Interviewer: The target is a polymerase beta nucleotidyltransferase domain-containing protein from Actinomycetota: MVAATAMRDAVIALRQVGARFAYLHGSRAAGHQRAESDIDIAAYFGGTRPPNSFDVLLPPGVDLLVLDNAPLELAGRVAAGGRLLFEDDRAARVRWEAMTRKIYFDELPRITRAHREFAQALLDRSA

The starting design is a 77-residue minibinder: MEELVREIKELAERVEREGSLEDARRLKEKGEELARLARERRGEDAGEEYFYVELYEILMRAARVYRALIWNERARA

Structure prediction before any mutation:
Amino acid sequence: MVAATAMRDAVIALRQVGARFAYLHGSRAAGHQRAESDIDIAAYFGGTRPPNSFDVLLPPGVDLLVLDNAPLELAGRVAAGGRLLFEDDRAARVRWEAMTRKIYFDELPRITRAHREFAQALLDRSA
Amino acid sequence: MEELVREIKELAERVEREGSLEDARRLKEKGEELARLARERRGEDAGEEYFYVELYEILMRAARVYRALIWNERARA
């Protein structure tokens, strides 16, 4: 149960430094985890200066995605498919999630095309 | 920027392998520099967005390596 302890400790730490809400994402949110797998947590802080990921002390094995300044593709995947861990500011969470999902799905065709073009460019260089 | 990414990856490997606090301090400094540059270069082109995502993932891994060392140092106190 090492992963459960690390997740509990991470939630405590994030709430103590002012995270307004957080999600579990990645393989653990999908139920495809191993005991050694990283715990992927995404947190939103709000305000004018969210903390630097280096400065939020978290247990080993926890990856932190700071949603405040994350790329749309990463934030959108969390908004669309993440599992809510806590919400100390429900209004901020609802607003962020709704807006991010809308923007993400509006941009998804462009994002998908960029992945295809990037992959093709790599294949062309390999020849 | 490519040199900075290479330095960050090398520092992260050394921190994981050797646990050097000096290397961890440098890792954090270099990671913060990369994060600033990535924000300044944020573009609307699809290729630039994919590049930015890759950089952000490198930063997340570097931060995880840094935090794990700091966490373990506290546990030994």

Where do they meet?

Designer: The binder's third helix, helped by its second, runs from the target's Leu57 to Pro60 loop, past Phe54, Leu65 and Leu74, to the helix bearing His115 and Phe118. All structures and outcomes here are computed predictions, plausible but untested by measurement.

Interviewer: Each trial changes the best binder so far, the reference. What does Arg42Ala + Arg67Met do?

Designer: It is predicted to impair binding. Binder Arg42 hydrogen-bonds to the backbone of target Ala70, and Arg67 to that of target Ser53 and Val62. Neither new side chain can do this, and methionine's contacts along target Phe54 to Leu57 apparently fail to compensate.

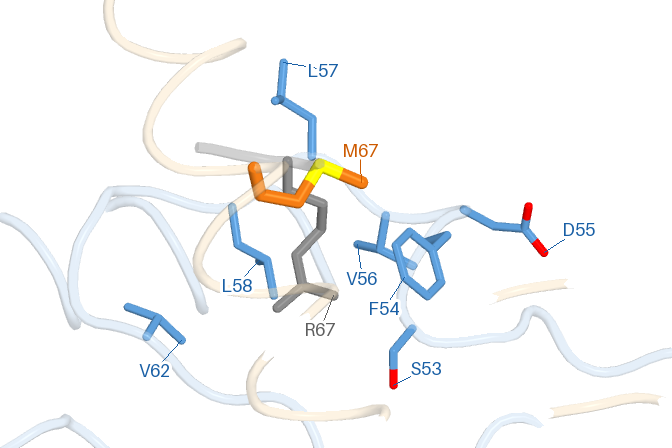
Arg67Met near target Ser53, Leu57 and Val62, with the old side chain gray, the new orange and target residues blue. The close-ups each come from a single predicted structure, whose polar contacts are dashed; only those that persist from model to model count as bonds in the text.

Interviewer: And Tyr50Lys + Tyr56Ile + Ala68Ile?

Designer: It is far inferior by the score, with no reliable placement on the target. Binder Tyr50 had met target His115 and Phe118, Tyr56 the target's Leu65 patch, and Ala68 target Pro60. Any of these third-helix changes could be responsible.

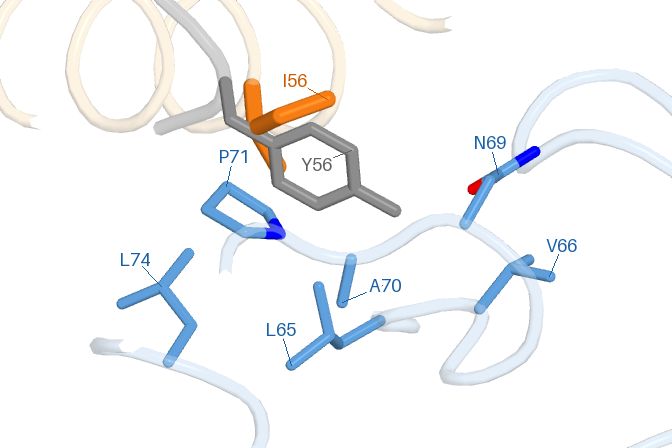
Tyr56Ile beside target Leu65, Pro71 and Leu74.

Interviewer: What about Glu49Tyr + Tyr50Ala + Tyr56Glu?

Designer: This is predicted to improve binding and becomes the reference. Where binder Glu49 hardly reached the target, Tyr49 hydrogen-bonds to target Glu107 and lies against Arg110, Ile111 and Ala114. Binder Ala50 keeps its predecessor's partners, while Glu56 stays on the hydrophobic patch but loses a bond to target Val66's backbone. The new ring plausibly drives the gain, though it is not isolated.

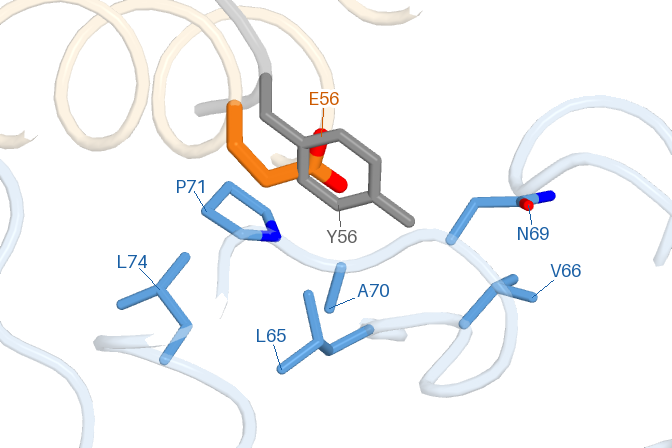
Tyr56Glu among target Leu65, Val66, Pro71 and Leu74.

Interviewer: How does Val53Leu + Ala62Ile fare?

Designer: It underperforms badly in silico, yielding no trustworthy complex. Binder Val53 sat against target Glu73 and Leu74, and Ala62 against target Phe54. Both replacements are larger, so crowding is possible.

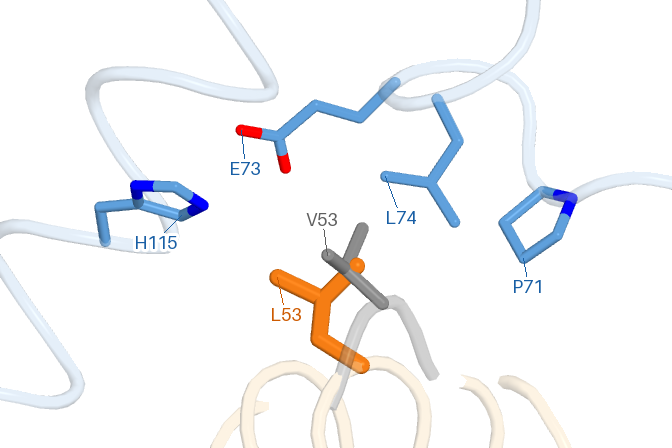
Val53Leu near target Glu73 and Leu74.

Interviewer: And Lys28Met + Trp71Leu?

Designer: That is expected to reduce affinity sharply, and the binding mode becomes uncertain. Methionine cannot keep binder Lys28's salt bridge to target Asp55, and leucine offers less surface than Trp71 spread over the target's Leu57 to Pro60 loop. Either loss could matter.

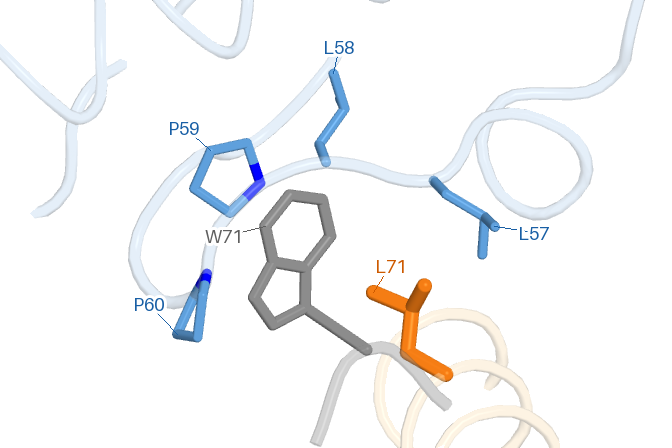
Trp71Leu at the target loop from Leu57 to Pro60.

Interviewer: What happens with Lys28Leu + Ala63Gln?

Designer: The pair is predicted to be strongly deleterious, with no dependable docking. The same salt bridge is forfeited, and glutamine may not fit where binder Ala63 nestled against target Ser53 and Phe54.

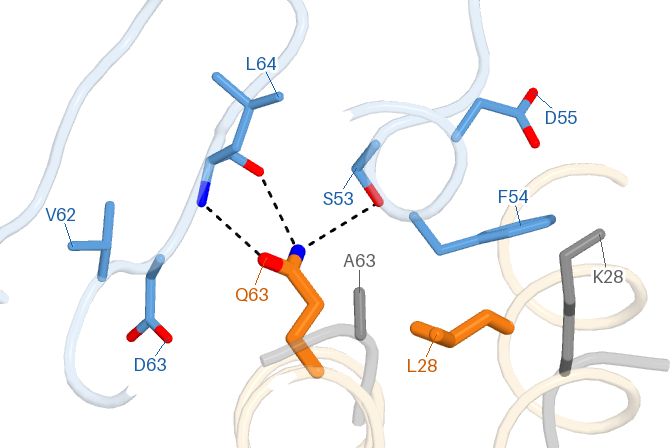
Ala63Gln and Lys28Leu around target Ser53, Phe54 and Asp55.

Interviewer: Arg39Val + Val53Met?

Designer: It is predicted to be neutral, so the reference stays. Binder position 39 still touches target Asn69, and 53 still touches target Glu73 and Leu74, though some contacts elsewhere lapse. Position 53 can apparently accommodate a longer, flexible side chain.

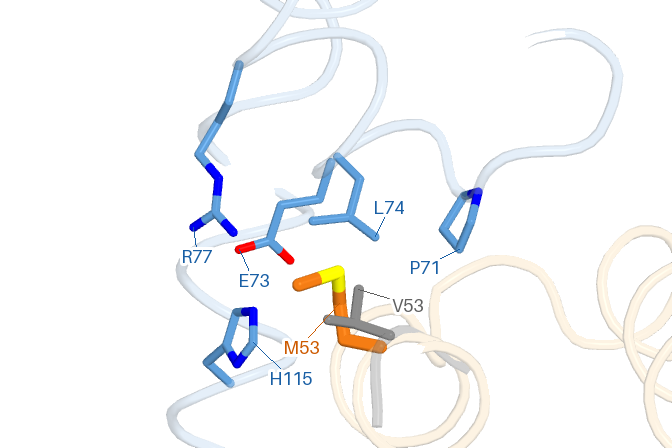
Val53Met beside target Glu73, Leu74 and Arg77.

Interviewer: What of Phe51Tyr + Val53Thr?

Designer: It is superior by the score, and both changes are carried forward. Threonine resembles valine in shape and keeps its contacts, while adding a hydrogen bond to target Glu73. Binder Tyr51 stays against target Phe118. The new bond is an attractive explanation, but either change may contribute.

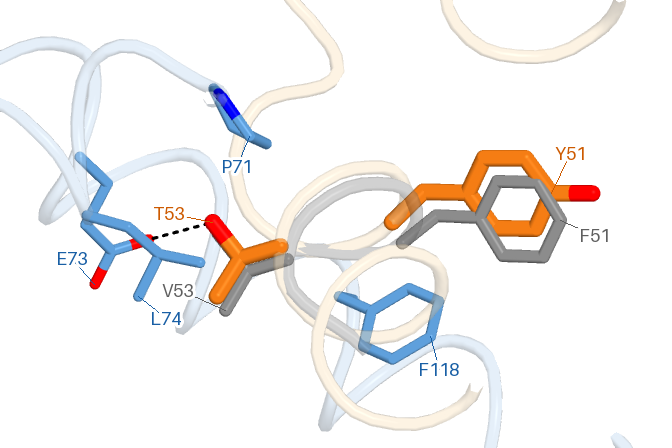
Val53Thr and Phe51Tyr with target Glu73, Leu74 and Phe118.

Interviewer: And Ala50Tyr + Met60Lys + Trp71Arg?

Designer: This is predicted to impair binding severely. Binder Lys60 gains a salt bridge to target Asp40 but gives up methionine's contacts with target Leu64 and Leu65. Of the target loop, binder Arg71 retains only Pro60. Binder Tyr50 keeps alanine's partners, while Tyr49 loses its hydrogen bond. Lost hydrophobic packing probably outweighs the new charge pair.

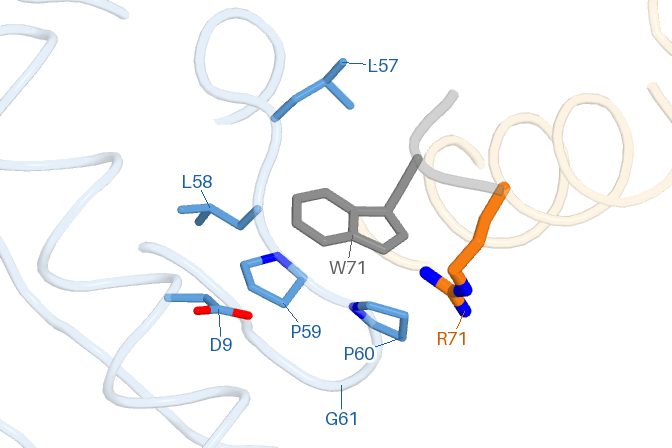
Trp71Arg near target Asp9 and Leu57 to Gly61.

Interviewer: How about Tyr49Ala + Ala50Tyr + Thr53Val?

Designer: It underperforms heavily in silico. Binder Ala49 has no lasting hold on the target, and Val53 cannot hydrogen-bond to target Glu73. Tyrosine at 50 gains no new partners, so it seems a poor substitute for the ring at 49.

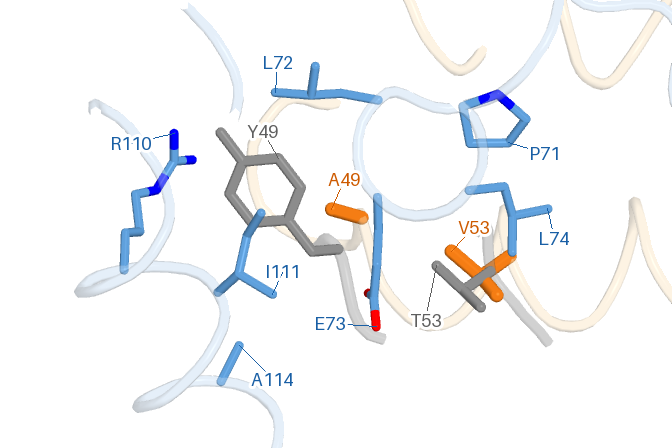
Tyr49Ala and Thr53Val with target Glu73, Arg110, Ile111 and Ala114.

Interviewer: Ala63Gly + Ile70Arg + Trp71Arg?

Designer: These are expected to reduce affinity greatly, and no convincing arrangement emerges. Binder Ile70 and Trp71 covered the nonpolar loop around target Leu57, which probably suits arginines poorly. Glycine also removes the methyl facing target Phe54 and may loosen the helix.

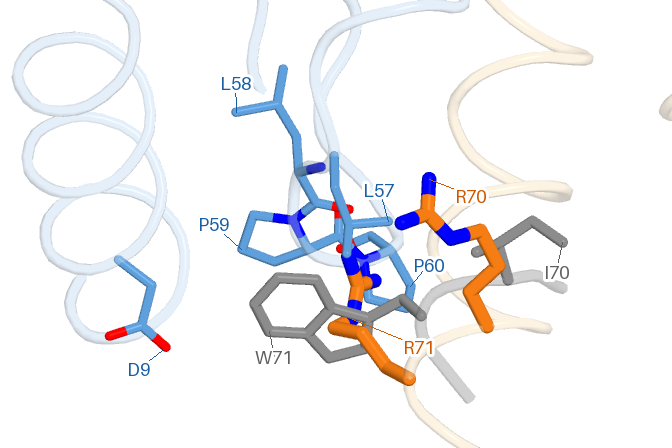
Trp71Arg and Ile70Arg laid onto the earlier design's pose, by target Leu57 to Pro60.

Interviewer: What does Glu32His + Tyr51Gly do?

Designer: It is markedly inferior by the score. Binder Glu32 sits near the like-charged target Asp55, but also hydrogen-bonds to target Asn52, and histidine only brushes that area. Binder Gly51 nearly loses target Phe118 and may destabilize its helix. Any relief of repulsion appears outweighed.

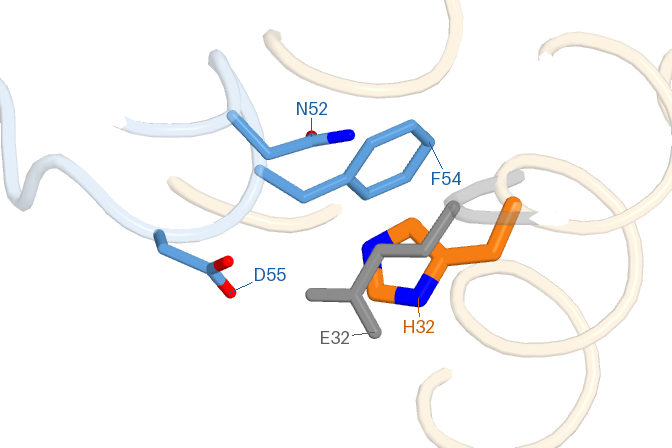
Glu32His near target Asn52, Phe54 and Asp55.

Interviewer: And Tyr49Arg + Tyr52Gly?

Designer: That is predicted to be highly deleterious. Binder Arg49 trades tyrosine's packing and hydrogen bond for likely repulsion from target Arg110. Binder position 52 only grazes target Pro71 either way, so any cost of glycine may lie in helix stability.

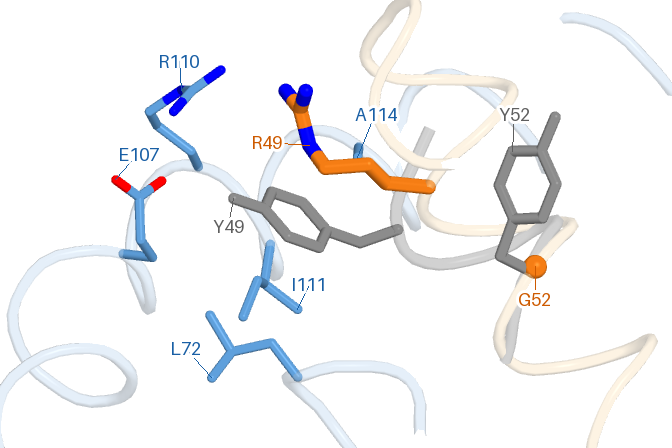
Tyr49Arg and Tyr52Gly with target Glu107, Arg110 and Ile111.

Interviewer: What about Glu48Asn + Ala50Tyr + Thr53Val?

Designer: It is predicted to impair binding substantially. Binder position 48, in a loop, has no stable target contact before or after. Binder Val53 loses target Glu73, and Tyr49 loses its bond to target Glu107, perhaps because the bulky Tyr50 disturbs its neighbor.

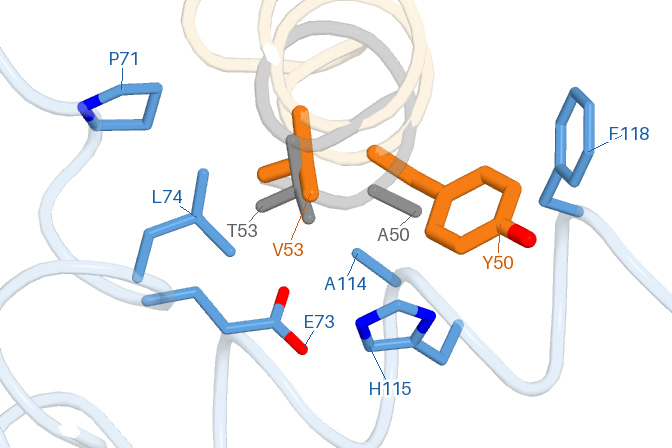
Thr53Val and Ala50Tyr facing target Glu73, Leu74, His115 and Phe118.

Interviewer: Tyr51Ile + Glu56Tyr?

Designer: In silico, it underperforms by a wide margin. Binder Tyr56 regains the backbone bond to target Val66, and Ile51 still meets target Phe118, so local contacts do not explain this. The cost may lie in the second helix, where binder Glu32 and Arg42 lose hydrogen bonds to target Asn52 and Asn69.

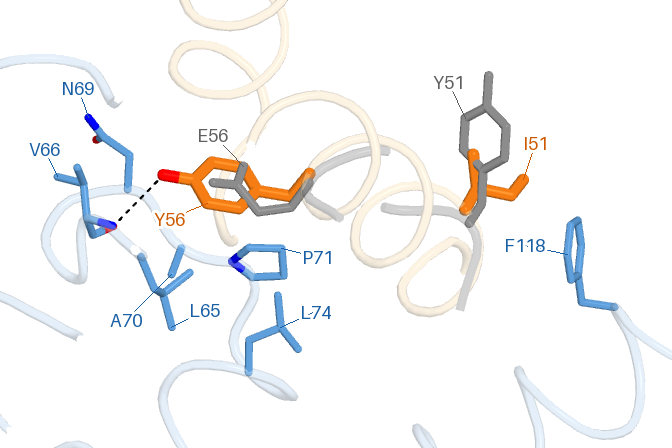
Glu56Tyr and Tyr51Ile with target Val66, Pro71 and Phe118.

Interviewer: How does Leu59Gly + Ile70Val compare?

Designer: It is far inferior by the score, with no well-defined position on the target. Binder Leu59 only skimmed target Phe54, but a mid-helix glycine could weaken the fold. Valine shortens the side chain that reached target Leu57. Their effects cannot be separated.

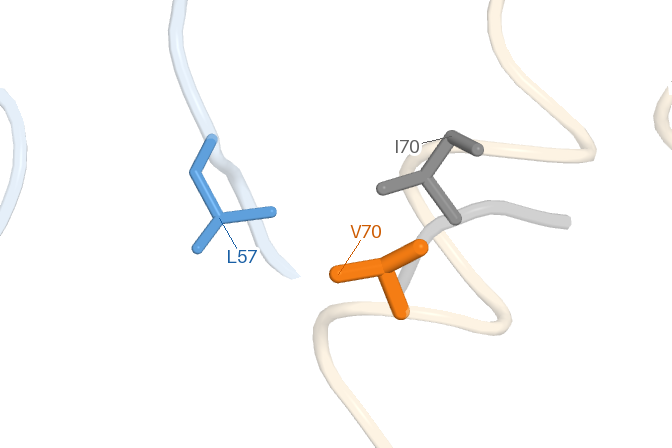
Ile70Val next to target Leu57.

Interviewer: And Glu13Asp + Leu59His?

Designer: This is expected to enhance affinity and becomes the reference. Binder position 13, in the first helix, makes no persistent target contact, and His59 only lightly meets target Ser53 and Phe54. Elsewhere, binder Glu32 gains packing against target Asn52 and Phe54, and Met60 against target Asp63. The benefit may be indirect, and neither change can take sole credit.

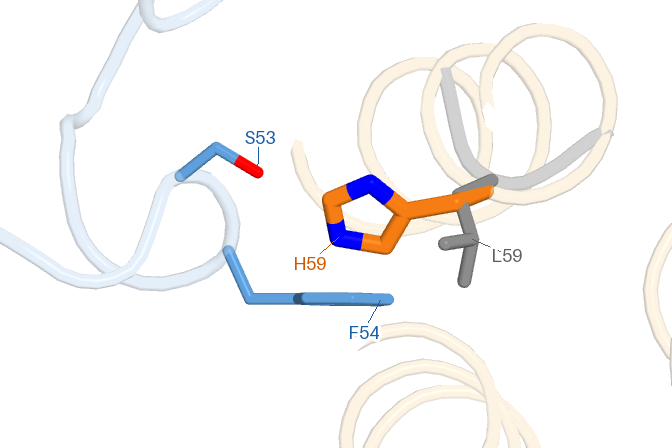
Leu59His near target Ser53 and Phe54.

Interviewer: What happens with Ala50Tyr + His59Leu?

Designer: It is predicted to be strongly deleterious. Binder Tyr50 meets the same target residues as alanine, and Leu59 remains marginal. However, binder Tyr49 loses target Ile111, Glu32 loses target Phe54, and Arg42 loses target Pro71, suggesting a shift in how the binder sits.

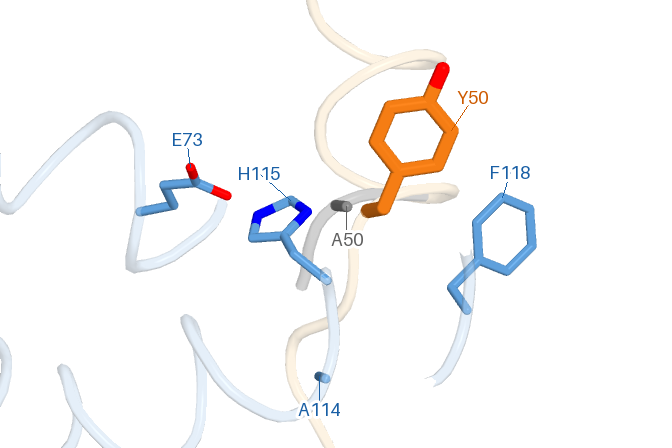
Ala50Tyr beside target Ala114, His115 and Phe118.

Interviewer: And Glu57Leu + Asn72Asp?

Designer: They are predicted to be neutral and are not kept. Before and after, these binder positions make only glancing contact with target Leu74 and Pro60, respectively, which probably explains their tolerance.

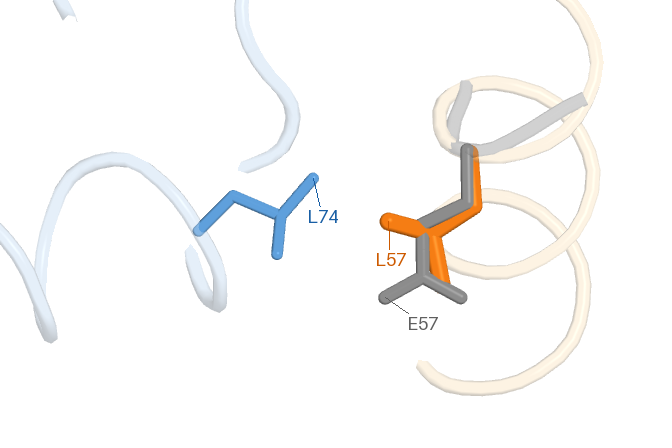
Glu57Leu near target Leu74.

Interviewer: Which design is best overall?

Designer: The one carrying Glu13Asp + Glu49Tyr + Tyr50Ala + Phe51Tyr + Val53Thr + Tyr56Glu + Leu59His. It far outperforms the start in silico, with a confidently predicted interface: MEELVREIKELADRVEREGSLEDARRLKEKGEELARLARERRGEDAGEYAYYTELEEIHMRAARVYRALIWNERARA

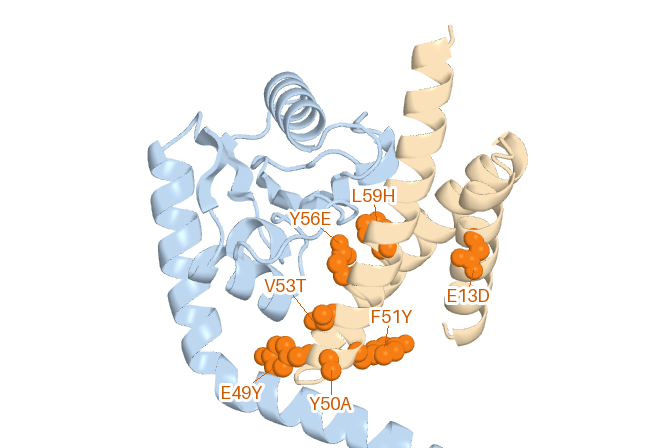
The final complex, with the target pale blue, the binder pale orange and side chains that differ from the start as orange spheres.

Interviewer: What does this target want from a binder?

Designer: The predictions favor a long helix combining hydrophobic contacts with well-placed polar groups, though grouped changes make each preference an inference. At one end, they favor binder Tyr49 against the target's Glu107 to Ala114 stretch, a small Ala50 and aromatic Tyr51 by target Phe118, and Thr53 bonding to target Glu73.

In the middle, they favor binder Glu56 and Met60 over target Leu65, His59 at the edge, and alanines at 62 and 63 against target Phe54. At the far end, binder Ile70 and Trp71 cover the target's nonpolar loop. The retained polar anchors are binder Lys28 to target Asp55, Glu32 to target Asn52, Arg64 to target Asp38 and Asp63, and Arg42 and Arg67 to the target backbone.

The predictions disfavor combinations that put glycine in the binder's third helix, restore tyrosine at 50, add bulk at 62 or 63, or place positive charge at 49, 60, 70 or 71.